# Fitting a nanobody to L-dopachrome isomerase

The surface this nanobody covers on L-dopachrome isomerase from Parthenolecanium corni is built mostly of loops and helices. One part is polar, offering arginine, serine and glutamine side chains. Another is oily, with phenylalanine, proline, leucine and isoleucine.

Target sequence: MPRFQLQTNVSESKITPEFLKSTVQVVADMLGRSKEQVSVHVQGDQKICIGDTDGLSGIATLKSFGPHSDKDNKKYSIAICGHLNKTLGIPPNRVKIHFMAVTPSEIGTNNTTLHYILGGKD

Starting nanobody: QVQLVESGGGLVQAGGSLRLSCVVSGSDIAKETFGWYRQAPGKQRELVAAILFEGYLEYVDSVKGRFTISKDNAKKTVYLQMNSLKPEDTADYFCNLIRLGLDIGRVWGQGTQVTVSS

A model of the two together, with the target as the first chain:
């Protein structure tokens, strides 16, 4: 259940269904997962500064299970930065990504957590 | 159609080791998540170990440090290495494919019996 969130000052009009689907595919491919296991949420027209600058930018979070090695996160950064540059024109140095490892206990759905869905105990 | 076939069960003395195998057909196991579950006579089926996305591993407390779940994508096989076996580990062991989509989907194998004698 990987989740990719992006906030960007790119115009909302560029956040098309095609962009969303291609972003799902990039995230799925880089994690070695099927598309139906990935969610993507993108907000355009956001107010963003990095230091004193307001050029095209993206602030992102990727939540997924571990392990999150430095080598893996570098690979993910390359894939995400490349995709956002190609599709939205965001320079790679203006993409900021937070990588967050989550456990089954930290994922809630259907009035419970994945910990209990998997058959975990208190 | 996805099928899971377990093997490697049997009779073993306490303190011994076994490796269970679960051969998976009809799916790309590199993209799937799996669990090993066990059911002792008169008991409910319980989680033993799971291997999730990105290689995240989950174990029930009673097997931590003794059991190891792993996956070999080339052989389309999920393993449970069971070391330092105890009589309490006696059960039918089941491999389970877990699909964590909008709905939680499961495919079960037929099981393999493990008996640990004292």
């Amino acid at each position: 259940m990987p989740r990719f969130q992006l906030q960007t000052n790119v115009s909302e009009s560029k956040i098309t269904p095609e962009f969303l689907k291609s972003t799902v595919q990039v995230v799925a491919d880089m994690l070695g997962r099927s598309k139906e296991q990935v969610s993507v949420h993108v907000q355009g027209d956001q107010k963003i500064c990095i230091g004193d600058t307001d050029g095209l930018s993206g602030i992102a979070t990727l939540k997924s299970f571990g392990p999150h090695s430095d080598k893996d996160n570098k690979k993910y950064s390359i894939a995400i930065c490349g995709h956002l540059n190609k599709t939205l024109g965001i320079p790679p140095n203006r993409v900021k990504i937070h990588f967050m490892a989550v456990t089954p206990s930290e994922i809630g759905t259907n009035n419970t957590t994945l910990h209990y869905i998997l058959g975990g105990k208190d | 159609q996805v099928q899971l076939v377990e093997s490697g069960g049997g009779l073993v003395q306490a303190g011994g080791s076994l490796r269970l195998s679960c051969v998976v057909s009809g799916s790309d196991i590199a993209k799937e998540t799996f669990g090993w579950y066990r059911q002792a006579p008169g008991k409910q089926r319980e989680l033993v170990a799971a291997i999730l996305f990105e290689g995240y591993l989950e174990y029930v407390d009673s097997v931590k440090g003794r059991f190891t779940i792993s996956k070999d994508n080339a052989k389309k096989t999920v393993y449970l290495q069971m070391n330092s076996l105890k009589p309490e580990d006696t059960a039918d062991y089941f491999c389970n494919l877990i699909r964590l989509g909008l709905d939680i989907g499961r495919v079960w194998g037929q099981g393999t019996q493990v008996t640990v004698s004292s």

All structures and binding changes here are computational predictions, not experimental observations. Each trial edits the parent sequence, meaning the best design so far. Numbering runs sequentially along each chain rather than following an antibody scheme. Target residues are always labelled as such, and all others belong to the nanobody.

## Trial 1

Q: Is E54G, in CDR2, a neutral change as far as binding goes?

A: Yes, it is predicted to be about neutral, and the parent sequence stays. E54 rests against target F65 and hydrogen-bonds to its backbone, whereas glycine only grazes target R33, G66 and P67. The glutamate's contacts apparently contribute little overall.

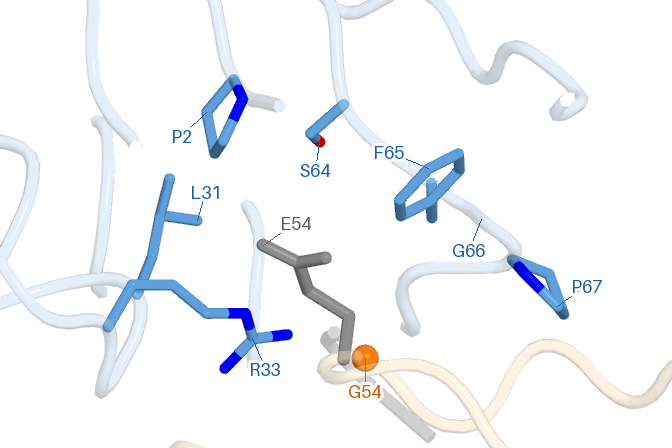
E54G near target R33, F65, G66 and P67, with the old side chain in gray, the new in orange and target residues in blue. The close-ups each come from a single predicted structure, whose polar contacts are dashed; some don't hold up in repeat predictions, and the text doesn't count them.

## Trial 2

Q: Does Y56N+E58T leave binding unchanged?

A: No, predicted binding goes down. In CDR2, Y56 lies against target F65, T103 and P104, while E58 brushes target H115. The variant cannot be placed reliably. Losing the broad aromatic ring is a plausible cause, but the two edits are not separated.

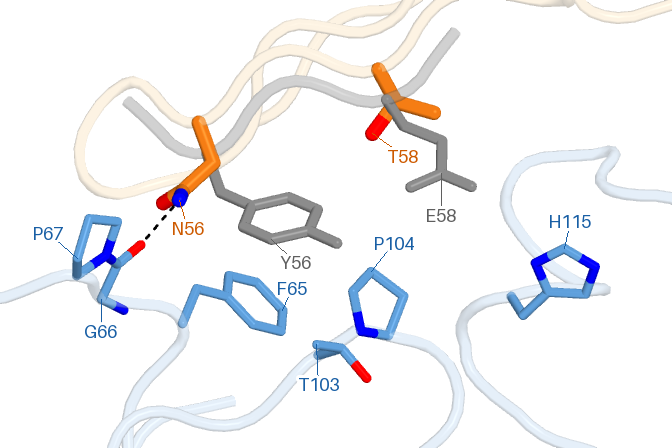
Y56N+E58T near target F65, T103, P104 and H115.

## Trial 3

Q: Is L52P something we'd regret ordering?

A: Probably; predicted binding gets worse. L52 of CDR2 nestles against target F65 and L118, and with proline no dependable binding mode emerges. Proline has less reach and restricts the backbone, either of which could spoil the fit.

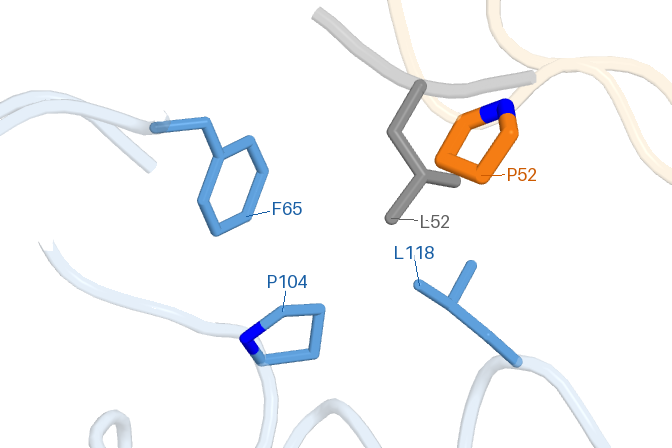
L52P near target F65, P104 and L118.

## Trial 4

Q: Is F53T+G55D+I98V neutral for binding?

A: No, it is predicted to be beneficial, and it becomes the parent sequence. In CDR2, T53 keeps the phenylalanine's contacts with target R33 and F65 but gives up target Q37. Position 55 trades a faint touch on target R33 for a normally unfavorable like charge near target D72. In CDR3, V98 skims target I117 and L118, where isoleucine skims only the latter.

Elsewhere, E54 lets go of target F65, and Y56 of target T103, but CDR1 engages. K31 leans on target R33 and hydrogen-bonds through its backbone to target Q37, while T33 bonds to target R33. These gains may outweigh the losses, though no single edit can take the credit.

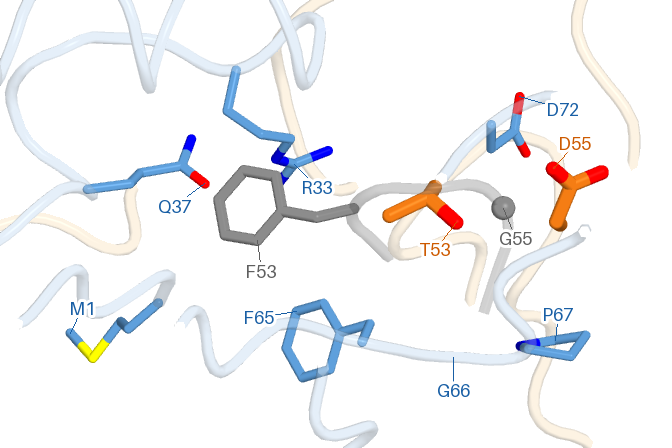
F53T+G55D near target R33, Q37, F65 and D72.

## Trial 5

Q: Does R106H, in CDR3, leave binding unchanged?

A: No, predicted binding goes up sharply, and the edit joins the parent sequence. Both residues hydrogen-bond to the backbone of target I117. The new contacts appear in CDR1, where K31 bonds backbone to backbone with target S34, and E32 bonds to target S34 and Q37. Perhaps the more compact histidine lets the whole nanobody seat better.

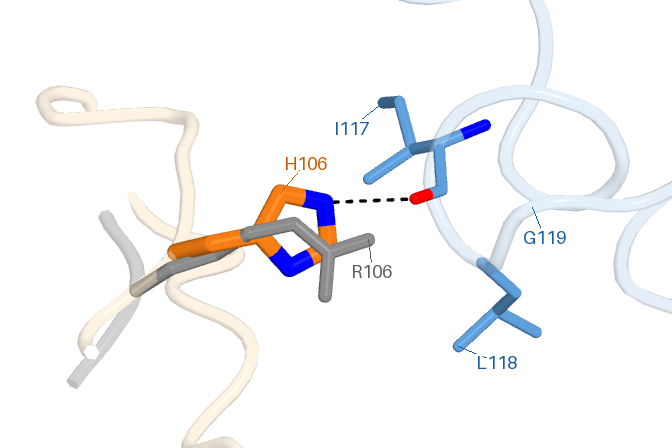
R106H near target I117, L118 and G119.

## Trial 6

Q: Would we regret ordering Y56W+H106M?

A: Probably; modelled binding gets far worse. Y56 contacts target F65, G66 and P104, whereas tryptophan shifts to target G66, P67 and T103. Methionine meets target L118 but cannot supply histidine's hydrogen bond to the backbone of target I117. Either change could be responsible.

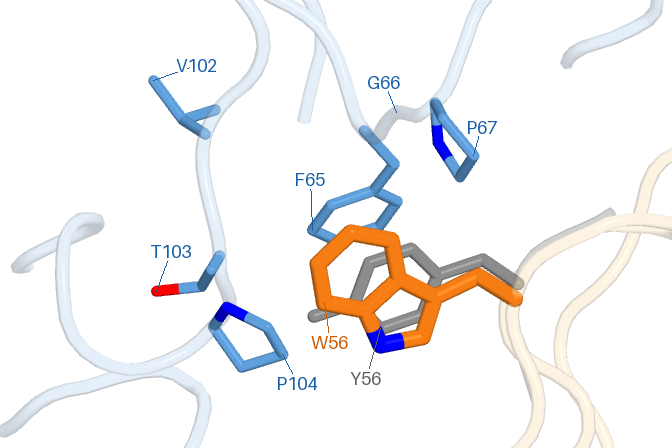
Y56W near target F65, G66, P67, T103 and P104.

## Trial 7

Q: Is K31W+E32D+L52A a neutral change?

A: No, it is predicted to be highly detrimental. In the parent sequence, K31 lies along target G32, R33 and S34, and E32 bonds to target S34 and Q37. L52 touches target F65 and L118 while its backbone bonds to target R33. The variant has no trustworthy placement, possibly because polar and oily contacts are disturbed together.

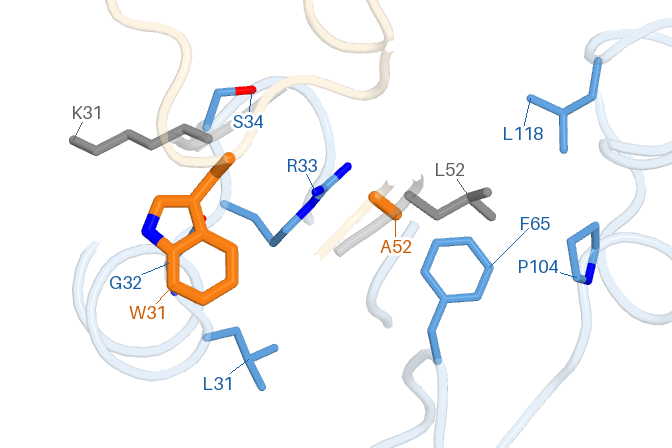
K31W+L52A, with the variant laid onto the earlier design's pose, near target R33, S34, F65 and L118.

## Trial 8

Q: Does G101F leave binding where it is?

A: No, computed binding falls steeply. G101 in CDR3 hardly reaches target E36, while phenylalanine presses against target M1, E36 and Q37. E58 also gains contact with target P104, and L100 with target I117. However, K31 loses its bond to target S34, and E32 its bonds to target S34 and Q37. The added packing seems a poor exchange for that network.

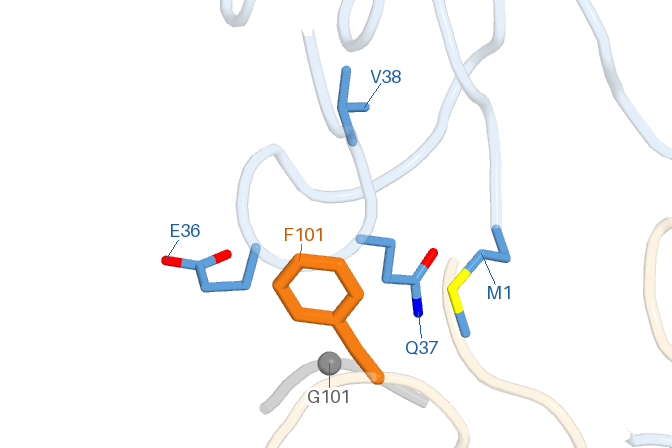
G101F near target M1, E36 and Q37.

## Trial 9

Q: Is T53F+G105E an order we'd regret?

A: Probably; binding is predicted to get much worse. T53 sits against target R33 and F65, and G105 in CDR3 has no lasting target contact. The variant's position is uncertain. Since the starting design accommodates F53, the ring may suit the present arrangement less well, or CDR3 may need glycine's flexibility.

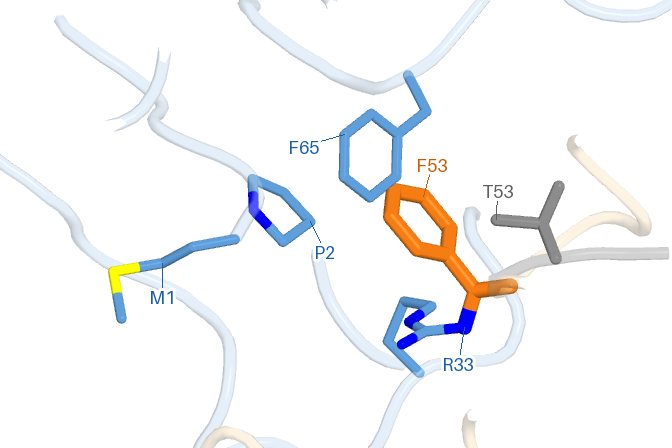
T53F near target M1, R33 and F65.

## Trial 10

Q: Is L52P+Y56Q+I104Q neutral as far as binding goes?

A: No, the prediction is strongly detrimental. Between them, L52 and Y56 cover target F65, G66, P104 and L118, while I104 in CDR3 meets target N110 and I117. No convincing complex emerges for the variant. Proline at 52 is harmful alone in trial 3, so we cannot tell what the glutamines cost.

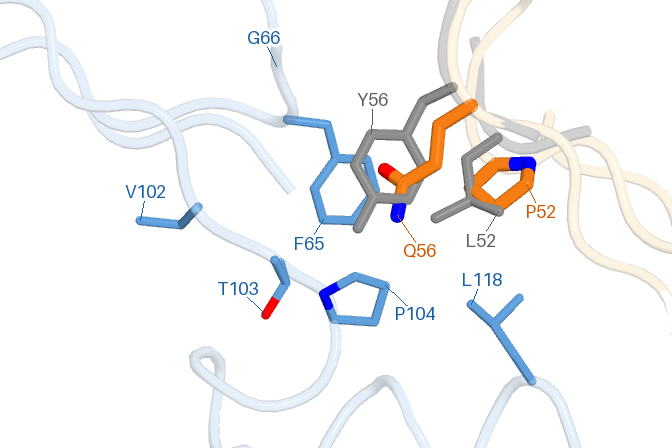
L52P+Y56Q near target F65, G66, P104 and L118.

## Trial 11

Q: Does L52G+Y56N+I104D leave binding unchanged?

A: No, expected binding drops a long way. The same contacts are at stake, and again the variant cannot be placed with confidence. With no proline involved, this suggests that stripping away these hydrophobic side chains is damaging in itself.

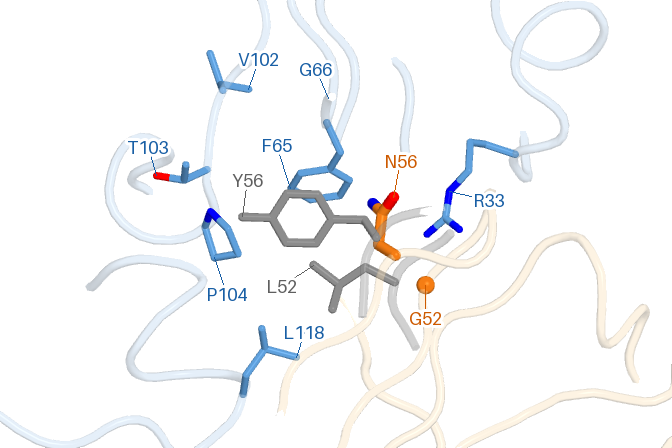
L52G+Y56N, with the variant laid onto the earlier design's pose, near target R33, F65, P104 and L118.

## Trial 12

Q: Would we be sorry to have ordered T53V?

A: Probably; predicted binding gets far worse. Valine keeps threonine's contact with target R33 but loses target F65, and K31 loses its backbone bond to target S34. The two side chains are similar in size, so threonine's hydroxyl may help shape the loop, although it shows no hydrogen bond to the target.

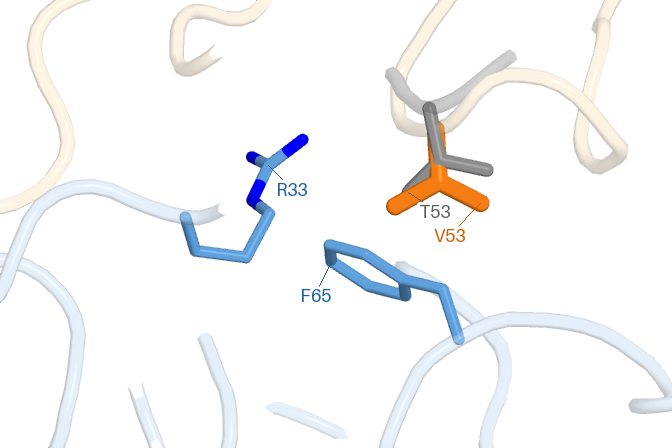
T53V near target R33 and F65.

## Trial 13

Q: Is A30G+L100G a neutral change?

A: No, it is computed to be very detrimental. Position 30 in CDR1 just brushes target G32 either way. L100 in CDR3 fits against target M1, Q37 and L114, whereas glycine only skims target M1, E36 and Q37. Packing also disappears between K31 and target S34, and between I104 and target N110. The missing leucine is the likelier cause, though it is not tested alone.

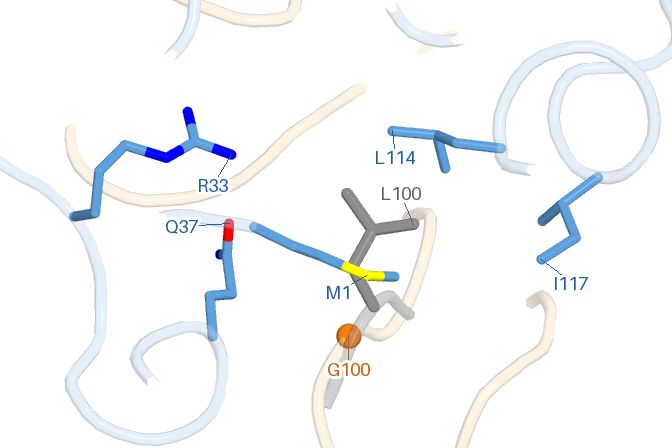
L100G near target M1, Q37 and L114.

## Trial 14

Q: Does binding stay the same with H106N?

A: No, modelled binding goes down. Asparagine scarcely reaches target I117, and histidine's bond to that backbone is gone. K31 and E32 also lose their bonds to target S34. Polarity alone appears insufficient here without suitable reach and geometry.

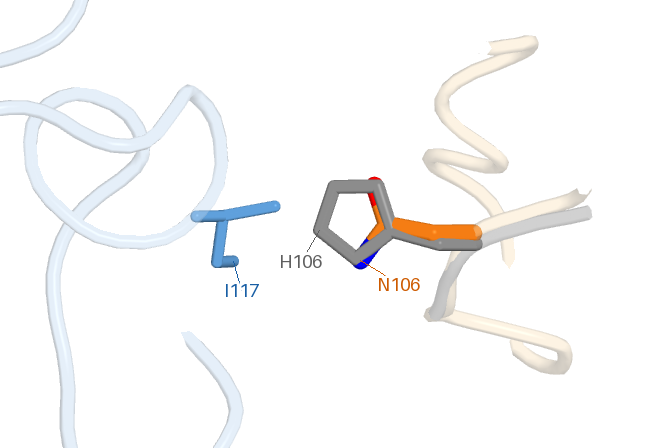
H106N near target I117.

## Trial 15

Q: Is T33S+L52Y+E58D something we'd regret ordering?

A: Probably; predicted binding gets much worse. Positions 33 and 52 keep their bonds to target R33, and tyrosine adds target P104 to leucine's contacts. D58 loses glutamate's light touch on target P104 and L118. Further off, K31 and E32 lose their bonds to target S34, and I104 leaves target N110. The bulkier tyrosine might shift the nanobody, but any of the edits could contribute.

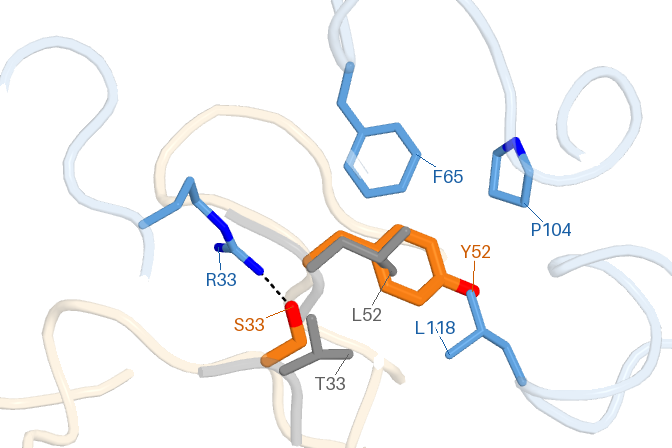
T33S+L52Y near target R33, F65, P104 and L118.

## Trial 16

Q: Is E32I+L100G neutral for binding?

A: No, it is predicted to be severely detrimental. Isoleucine cannot reproduce E32's hydrogen bonds to target S34 and Q37, and glycine cannot fill L100's place against target M1, Q37 and L114. Both losses may matter, but the variant yields no reliable complex to inspect.

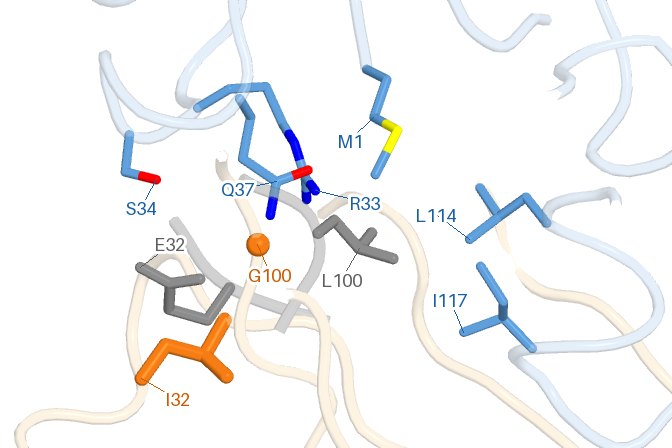
E32I+L100G near target M1, S34, Q37 and L114.

## Trial 17

Q: Does I29V+E58L leave binding unchanged?

A: No, predicted binding goes up, and this becomes the parent sequence. Position 29 in CDR1 makes no consistent target contact with either residue, and position 58 only grazes target P104 and L118 before and after. Leucine may suit those oily neighbors better than glutamate, but the contacts at the edited positions do not explain the gain.

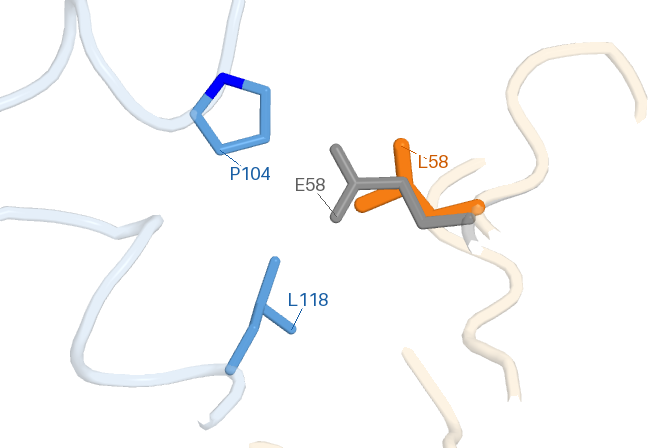
E58L near target P104 and L118.

## The resulting design

The best design carries I29V+F53T+G55D+E58L+I98V+R106H. It is predicted to bind far better than the start, with a confidently modelled interface.

Final sequence: QVQLVESGGGLVQAGGSLRLSCVVSGSDVAKETFGWYRQAPGKQRELVAAILTEDYLLYVDSVKGRFTISKDNAKKTVYLQMNSLKPEDTADYFCNLVRLGLDIGHVWGQGTQVTVSS

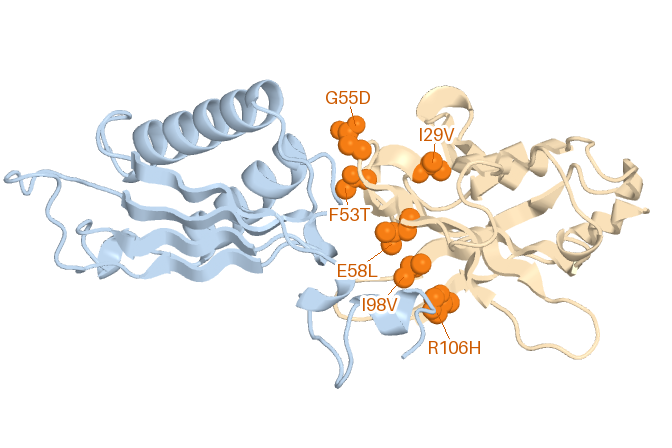
The whole final complex, with the target in pale blue, the nanobody in pale orange and side chains that differ from the start as orange spheres.

## What this target wants

On the oily surface, the predictions favor hydrophobic side chains of fitting size: L52 and aromatic Y56 around target F65 and P104, L100 against target M1 and L114, and I104 against target I117. Target L118 is covered by L52, V98 and framework Y37, which also bonds to its backbone.

On the polar surface, they favor hydrogen bonds from the K31 backbone, E32 and T33 to target R33, S34 and Q37. Single edits support small, polar threonine at 53 and histidine at 106, which bonds to the backbone of target I117. Leucine at 58 is favored together with valine at 29, while the E54 side chain looks dispensable in the starting design.

The predictions argue against proline at 52, valine at 53, a bulky ring at 101 and asparagine at 106. Combined edits also warn against stripping away the hydrophobic side chains. Above all, they disfavor extra packing that costs CDR1 its hydrogen bonds to target S34.